The target is a DUF4440 domain-containing protein from Bacillota.

Target sequence: MNNVMEISEKIWKSLKEIDSDTLMDLVHSNAVFVHMGVTLSRDEEINIIKSREIIYKHVAFEEKTIHEFDTTVILLNKVKLTAIVSGNEVINPFVVTEIYTKINEELKLASFSYTRINY

Starting minibinder sequence: MTVQEKMEAVYRKFLRELAKARSADEVKRVYLDGLQELAATIIKHLLMNYGDEEIARGVATFYDIRRAMVRLFNAALRYFGANPKDAGDGFYV

A model of the two together, with the target as the first chain:
């Protein structure tokens, strides 16, 4: 719990700013990303971010919950994500599940999953 | 063009670029670029659209094409004497 919020904030900032070096530092090399059922490896996610095909313009954090285990932390972020896709702004509501695991006394992201909210 | 047709075009481009590769490093680069194009195509569609039949077919097509690309990628890596585990994180069972 202690620093997972700070790590998550850095990850979201890095996604917005296309900071691949910070992402590679905070995200385990074997981590997985899921976009509404489409699964990607860490390197595949970073490559898409670097391509600028999807621009993260703004993330509104509405709710955050933390579930702590011995070596694992699950962070749930309820968000509205404003993205620029093909020159258009689109806003999508998600619950984003972030799973962190302890590696050498440091938390590394292991999974990052976007579940779209059906209102 | 439908999202399915766009992804099929990405696959045909991947086949052409893979045929040109002359080393394990070139194979890895071709794969990562092809998968980036494939994944971006379907993810952009999902972000812009909601609840239509084209989405369902598009997601199914993504998984079919990725499976084909991974199989060809692994075979090409073995041809150049490299370990398929170097292709990315995780593995298929």

All structures here are computed, and every statement about binding is a prediction drawn from a modelled interface, not a measurement.

What happens with tyrosine in place of the binder's Gly90? Predicted affinity falls, so the starting design remains the baseline. The glycine, in a loop, only grazes target Asn30, and the tyrosine finds no lasting partner. Elsewhere, binder Leu46 loses its backbone hydrogen bond to target Arg116. The loop may depend on glycine's flexibility or lack room for a ring.

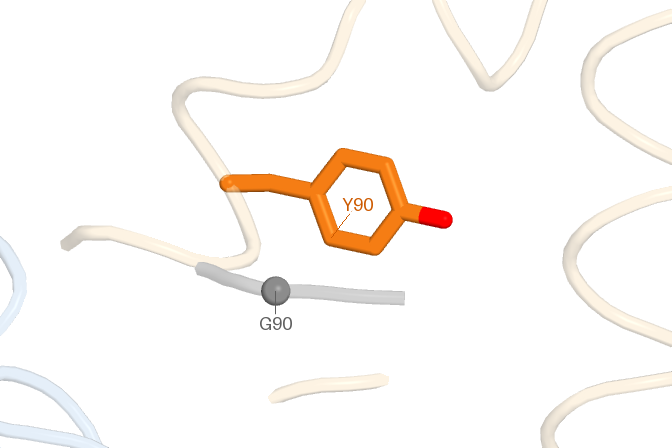
Tyrosine (orange) in place of Gly90 (gray), with the old binder laid onto the new pose; target residues, blue in other close-ups, are too distant to be drawn. The close-ups each come from a single predicted structure, whose polar contacts are dashed; the text follows the consensus of the predictions, so the two can differ.

How does the binder fare with leucine in place of Ile42? The modelled interface deteriorates, and isoleucine stays. Both side chains rest against target Val38 from helix 2, but with leucine, hydrogen bonds disappear between binder Tyr31 and target Glu44, binder Leu32 and target Asn47, and binder Arg66 and target Thr39. Isoleucine branches closer to the backbone than leucine does, and that shape may help seat the helix.

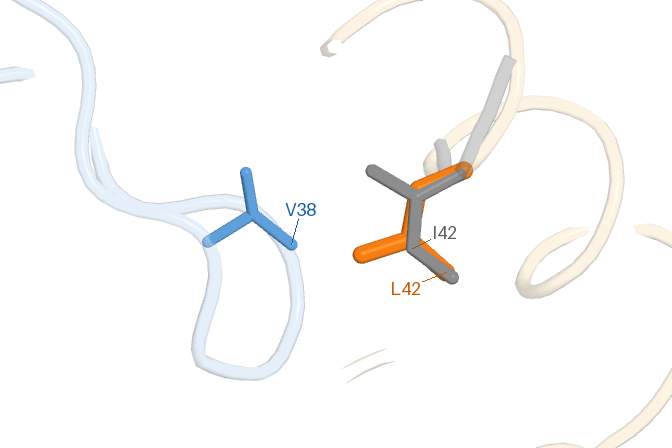
Leucine in place of Ile42, with target Val38.

What if a design combines serine in place of Leu35 with asparagine in place of Ile55? Predicted affinity rises, and this design becomes the baseline. On helix 2, Leu35 lay against target Glu44, whereas serine hydrogen-bonds to it, a natural pairing of hydroxyl and carboxylate. Position 55, on helix 3, has no stable contact with the target before or after.

The surroundings rearrange too. Binder Leu32, Gln36 and Ala39 gain packing against target Asp43, Glu44 and Leu40, respectively, while binder Tyr31, Leu32 and Gln36 lose their respective hydrogen bonds to target Glu44, Asn47 and Glu53. Because the mutations arrive together, neither can take the credit alone.

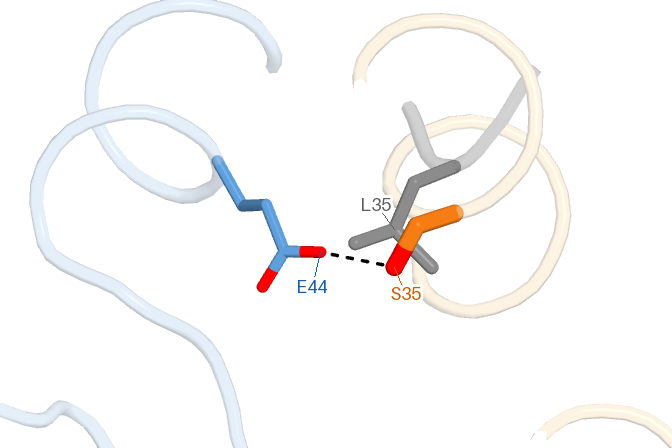
Serine in place of Leu35, with target Glu44.

What comes of tyrosine in place of Ile43 together with lysine in place of Leu47? The modelled interface deteriorates sharply, and both mutations are dropped. In the baseline, these helix 2 residues cover a largely nonpolar patch: Ile43 meets target His35, Val38, Leu40 and Ile54, and Leu47 meets target Met36, Ile54 and Val85. The mutated binder cannot be placed reliably, so its contacts are unknown. Crowding by the ring, burial of lysine's charge, or both could be responsible.

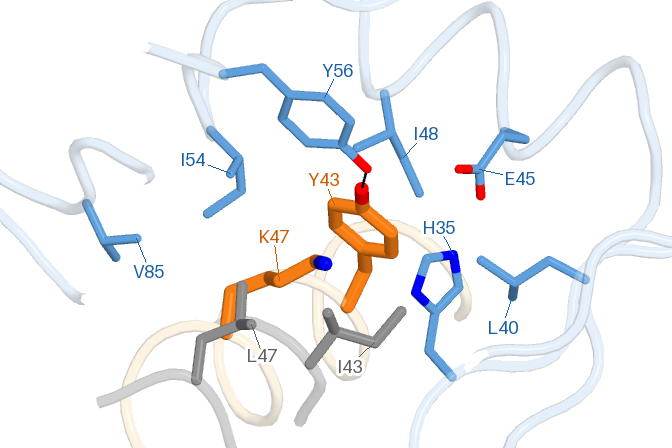
Tyrosine in place of Ile43 and lysine in place of Leu47, with target residues including His35, Leu40, Ile54 and Val85.

Which way does the prediction move with serine in place of Gln36? Predicted affinity rises, and the serine is carried forward. The glutamine on helix 2 stretched across target Glu44, Asn47 and Ile48, hydrogen-bonding to Asn47. Serine touches only Asn47 and still bonds to it, while binder Leu47 gains contact with target Phe94. A short side chain has less freedom to lose on binding, so it may supply the bond at a lower cost.

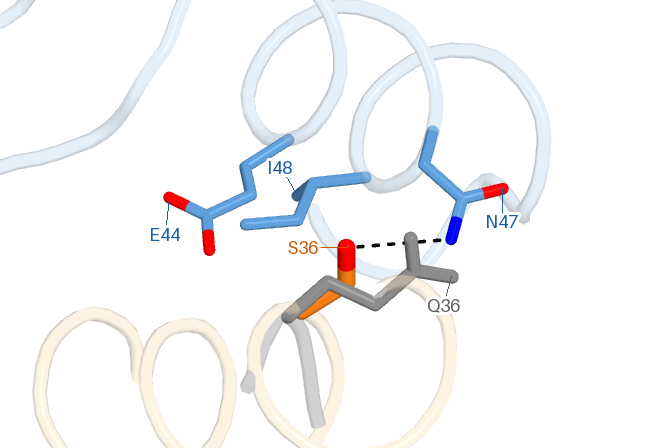
Serine in place of Gln36, with target Glu44, Asn47 and Ile48.

What does arginine in place of Phe73 do? The modelled interface improves, making this design the new baseline. Neither side chain at this helix 3 position holds a contact with the target, so direct interactions do not explain the result. Binder Leu46 and Asn49 do gain backbone hydrogen bonds to target Arg116, which suggests an indirect effect on how the binder sits.

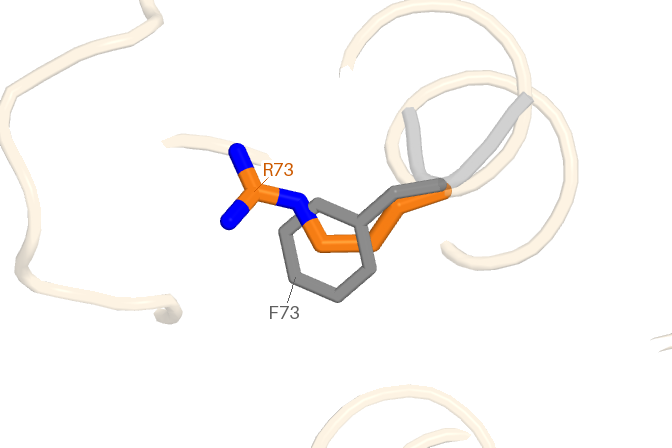
Arginine in place of Phe73, with no target residue near enough to be drawn.

How does a design with valine in place of Tyr63 compare? Its predicted affinity falls, and the baseline keeps tyrosine. From helix 3, Tyr63 hydrogen-bonds to the backbone of Gly37 in a target loop. Valine is much shorter, has no hydroxyl and makes no lasting contact, so the lost reach and bond are the likely cause.

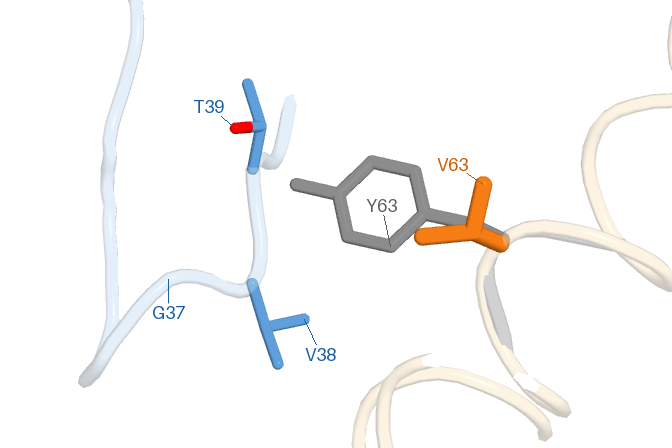
Valine in place of Tyr63, with target Gly37, Val38 and Thr39.

What about glutamate in place of Tyr50? Predicted affinity is essentially unchanged, and the mutation is not kept. The tyrosine, in a binder loop, leans on target Arg116, which the glutamate only brushes. Opposite charges can form a salt bridge, but none appears here, and the ring's packing seems to be dispensable.

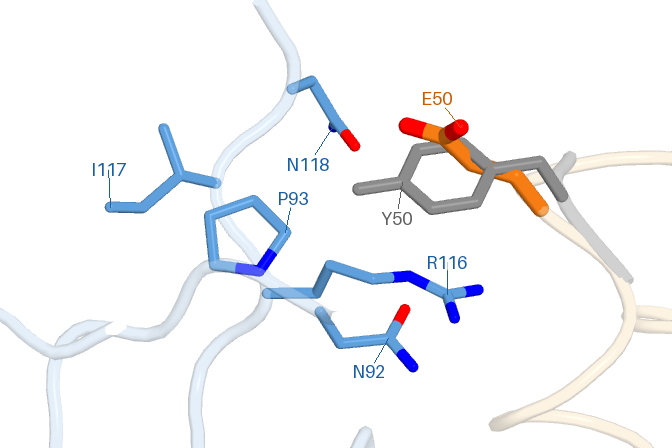
Glutamate in place of Tyr50, with target residues including Asn92, Arg116 and Asn118.

How does the binder respond to asparagine in place of Ile43? The modelled interface holds about level, and the baseline stands. Isoleucine touches target His35, Val38 and Ile54, while the polar asparagine keeps only His35. Binder Met48 gains contact with target Val90, and binder Asn49 takes over from Tyr50 in packing against target Arg116. These shifts may offset the lost nonpolar contact.

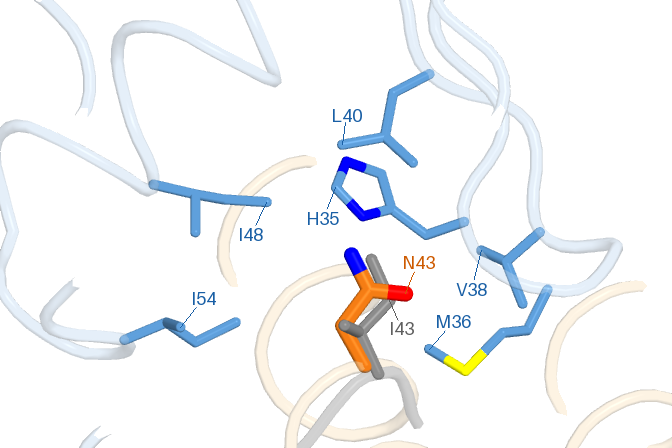
Asparagine in place of Ile43, with target residues including His35, Val38 and Ile54.

What is the effect of arginine in place of Gln4? Predicted affinity stays about where it was, so glutamine remains. This position lies on helix 1, and neither residue engages the target. The added positive charge apparently has nothing across the interface to act on.

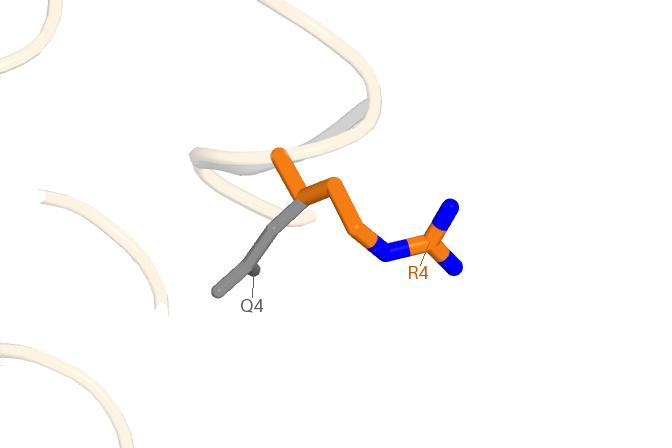
Arginine in place of Gln4, with no target residue close enough to show.

What follows from serine in place of Arg66? The modelled interface deteriorates, and arginine is retained. Arg66 extends from helix 3 to hydrogen-bond with both the backbone and the side chain of target Thr39. Serine is polar too, but is probably too short to cross the gap, and it makes no stable contact. Farther off, binder Met48 moves from target Val85 to Val90 and the contacts around target Arg116 reshuffle, evidently without making up the loss.

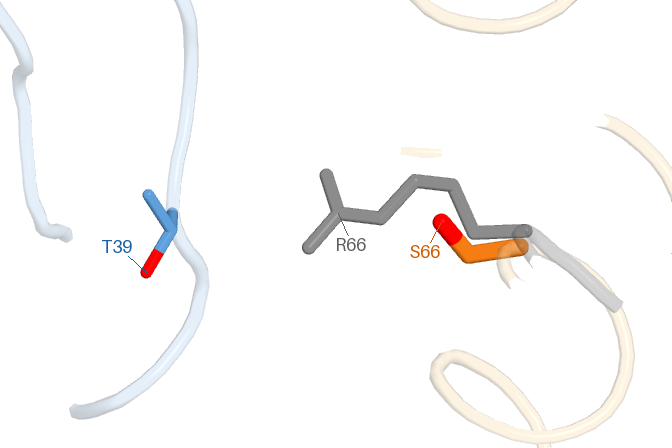
Serine in place of Arg66, with target Thr39.

Where does tryptophan in place of Asn49 leave the design? Predicted affinity is much the same, and the baseline does not change. The loop asparagine has a backbone hydrogen bond to target Arg116, whereas tryptophan spreads over target Met36, Arg116 and Asn118. Meanwhile binder Leu46 loses its backbone bond to that arginine, binder Tyr50 loses its packing there, and binder Met48 trades target Val85 for Val90. The large ring seems to displace about as much as it adds.

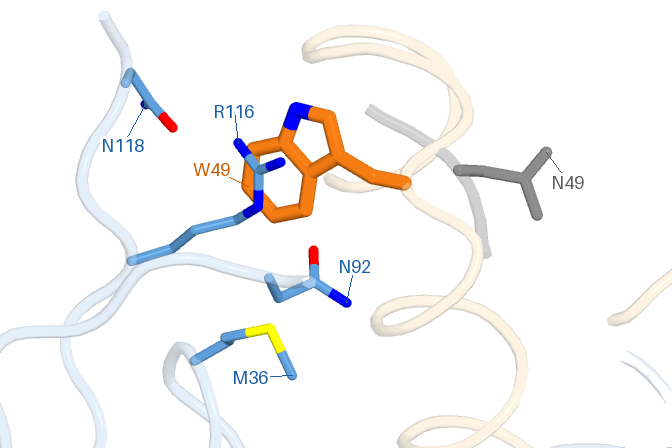
Tryptophan in place of Asn49, with target Met36, Asn92, Arg116 and Asn118.

How does valine in place of Ile42 turn out? The modelled interface is about as good as before, and isoleucine stays. Valine preserves the contact with target Val38. Like isoleucine, and unlike the leucine tried earlier, it branches at the first side-chain carbon, which suggests that shape matters more here than size.

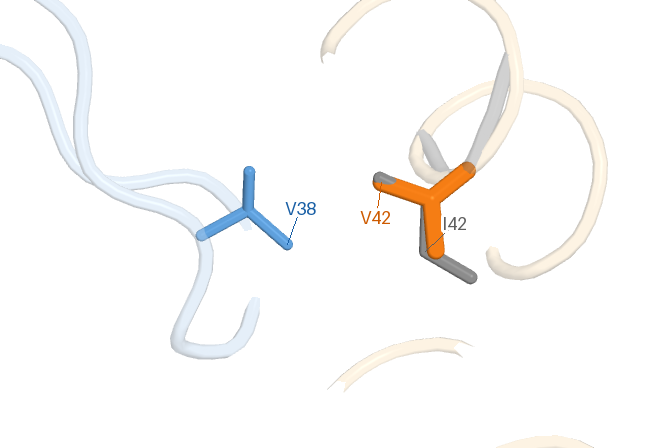
Valine in place of Ile42, with target Val38.

What happens to a design with methionine in place of Leu47? Predicted affinity hardly moves, and leucine is kept. Methionine retains the packing against target Ile54 and Val85 and the backbone hydrogen bond to target Asn92, but gives up target Met36 and Phe94. A flexible nonpolar chain appears to be an adequate substitute in this hydrophobic patch.

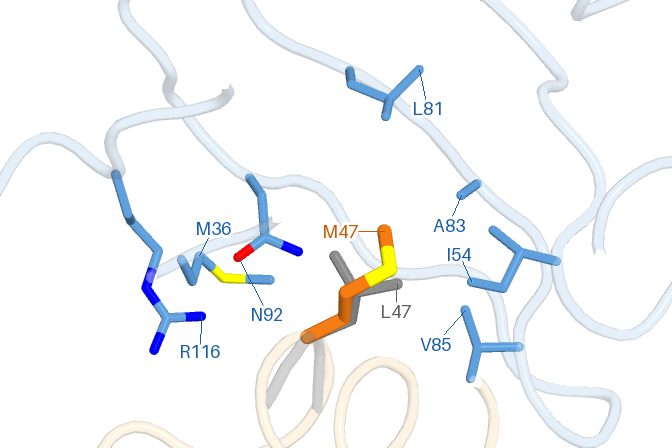
Methionine in place of Leu47, with target residues including Met36, Ile54, Val85 and Asn92.

What does lysine in place of Asp33 bring? The modelled interface shows no clear change, so the mutation is left out. The helix 2 aspartate only skims target Asn47, and lysine has no persistent partner. Binder Ser36 also stops packing against Asn47. The position is probably too peripheral for a reversal of charge to matter.

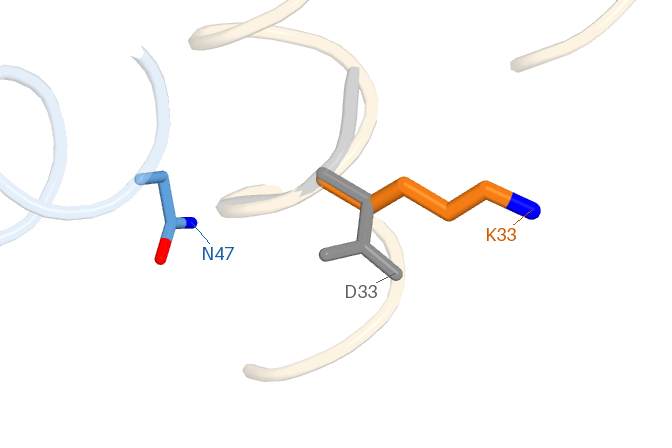
Lysine in place of Asp33, with target Asn47.

How does the binder do with serine in place of Tyr63? Predicted affinity falls steeply, and tyrosine stays. Serine has a hydroxyl but lacks tyrosine's reach, and the bond to the backbone of target Gly37 disappears. Binder Arg66 also loses a hydrogen bond to target Thr39, and binder Leu46 and Asn49 lose their backbone bonds to target Arg116. This wider loosening, absent with valine, may explain why serine costs more.

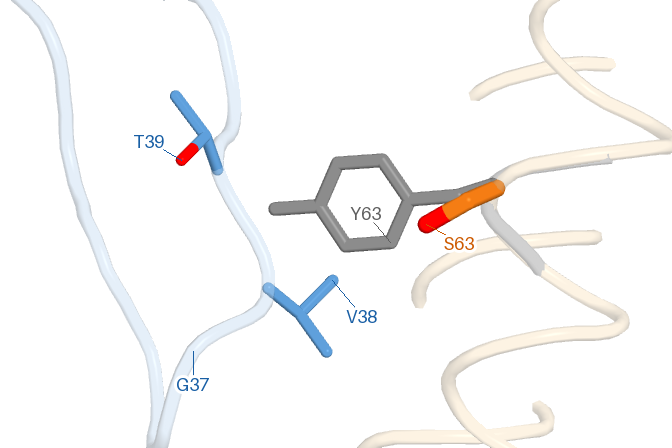
Serine in place of Tyr63, with target Gly37, Val38 and Thr39.

What results from methionine in place of Ile43? Predicted affinity remains level, and the baseline is unchanged. Methionine keeps the contacts with target His35, Val38 and Ile54 and extends to target Leu40 and Ile48. Asparagine touched less of this patch and methionine touches more, yet both fare like isoleucine, so the extent of contact seems a poor guide here.

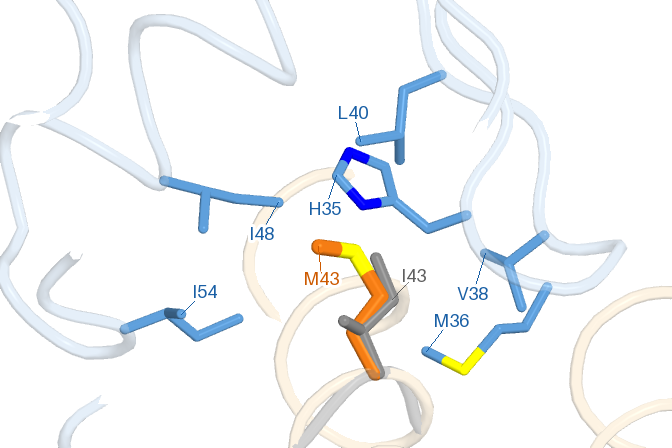
Methionine in place of Ile43, with target residues including His35, Val38, Leu40, Ile48 and Ile54.

What if the binder carries threonine in place of Ala40? The modelled interface neither improves nor deteriorates appreciably, and alanine remains. On helix 2, alanine sits against target Ile48, while threonine lies against target Glu53. Binder Lys44 stops packing against that glutamate and gains a hydrogen bond to target Ser86, and binder Ala39 loses touch with target Leu40. It looks like an even exchange.

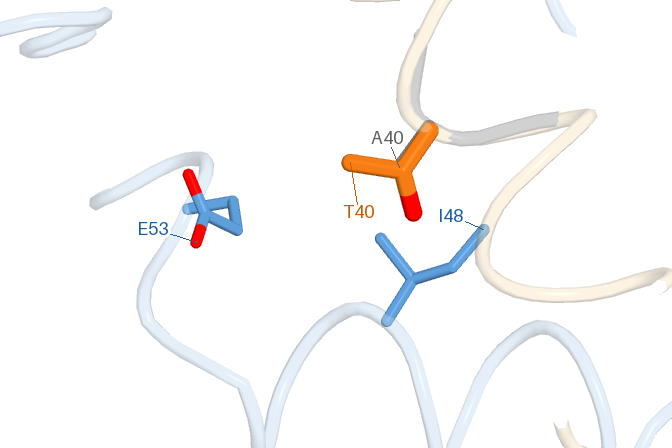
Threonine in place of Ala40, with target Ile48 and Glu53.

How does leucine in place of Met7 compare with the baseline? Predicted affinity is about equal, and the mutation is not adopted. Neither residue makes lasting contact with the target from helix 1. Binder Tyr63 picks up a hydrogen bond to the backbone of target Thr39, with no evident benefit.

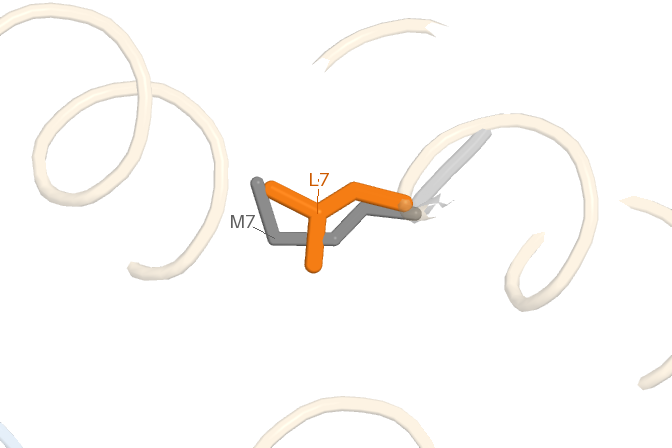
Leucine in place of Met7, with no target residue near enough to appear.

The best design overall has serine in place of Leu35, serine in place of Gln36, asparagine in place of Ile55 and arginine in place of Phe73. Its predicted affinity is far above that of the starting design, and its interface is modelled with confidence.

Final sequence: MTVQEKMEAVYRKFLRELAKARSADEVKRVYLDGSSELAATIIKHLLMNYGDEENARGVATFYDIRRAMVRLRNAALRYFGANPKDAGDGFYV

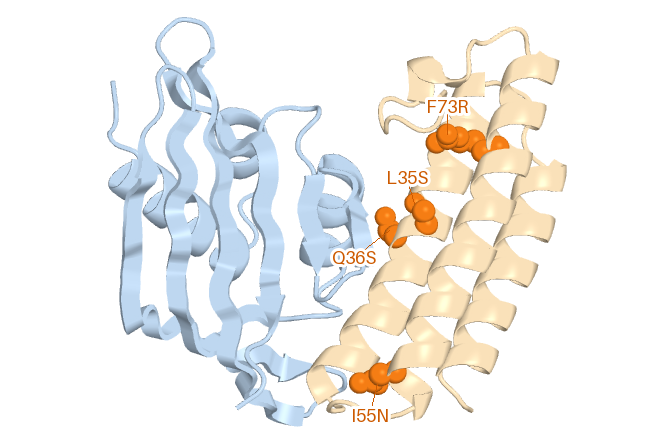
The whole final complex, with the target in pale blue, the binder in pale orange and the side chains that differ from the start as orange spheres.

Against this target, the predictions favor a helix that lays nonpolar side chains over target Met36, Val38, Ile54, Val85 and Phe94, as binder Ile42, Ile43, Leu46, Leu47 and Met48 do, assisted by Phe62 on helix 3. Binder position 42 does best with isoleucine or valine, position 47 accepts leucine or methionine, and position 43 tolerates methionine and even asparagine. Alongside, binder Lys44 forms a salt bridge with target Glu53, though no mutation tests its value.

Facing target Glu44 and Asn47, the predictions favor small hydrogen-bonding residues: serine at binder position 36 and perhaps at 35, which is tested only together with Asn55. From helix 3 they favor long polar side chains, with Tyr63 reaching the backbone of target Gly37 and Arg66 reaching target Thr39. Arginine is also preferred to phenylalanine at binder position 73, apparently for indirect reasons.

The predictions argue against shortening the binder's Tyr63 or Arg66, against leucine at 42 or tyrosine at 90, and against pairing tyrosine at 43 with lysine at 47. Extra contact at 43 or 49 brings no predicted gain by itself. What they favor is a well-shaped nonpolar centre, flanked by polar side chains of suitable length to reach their partners.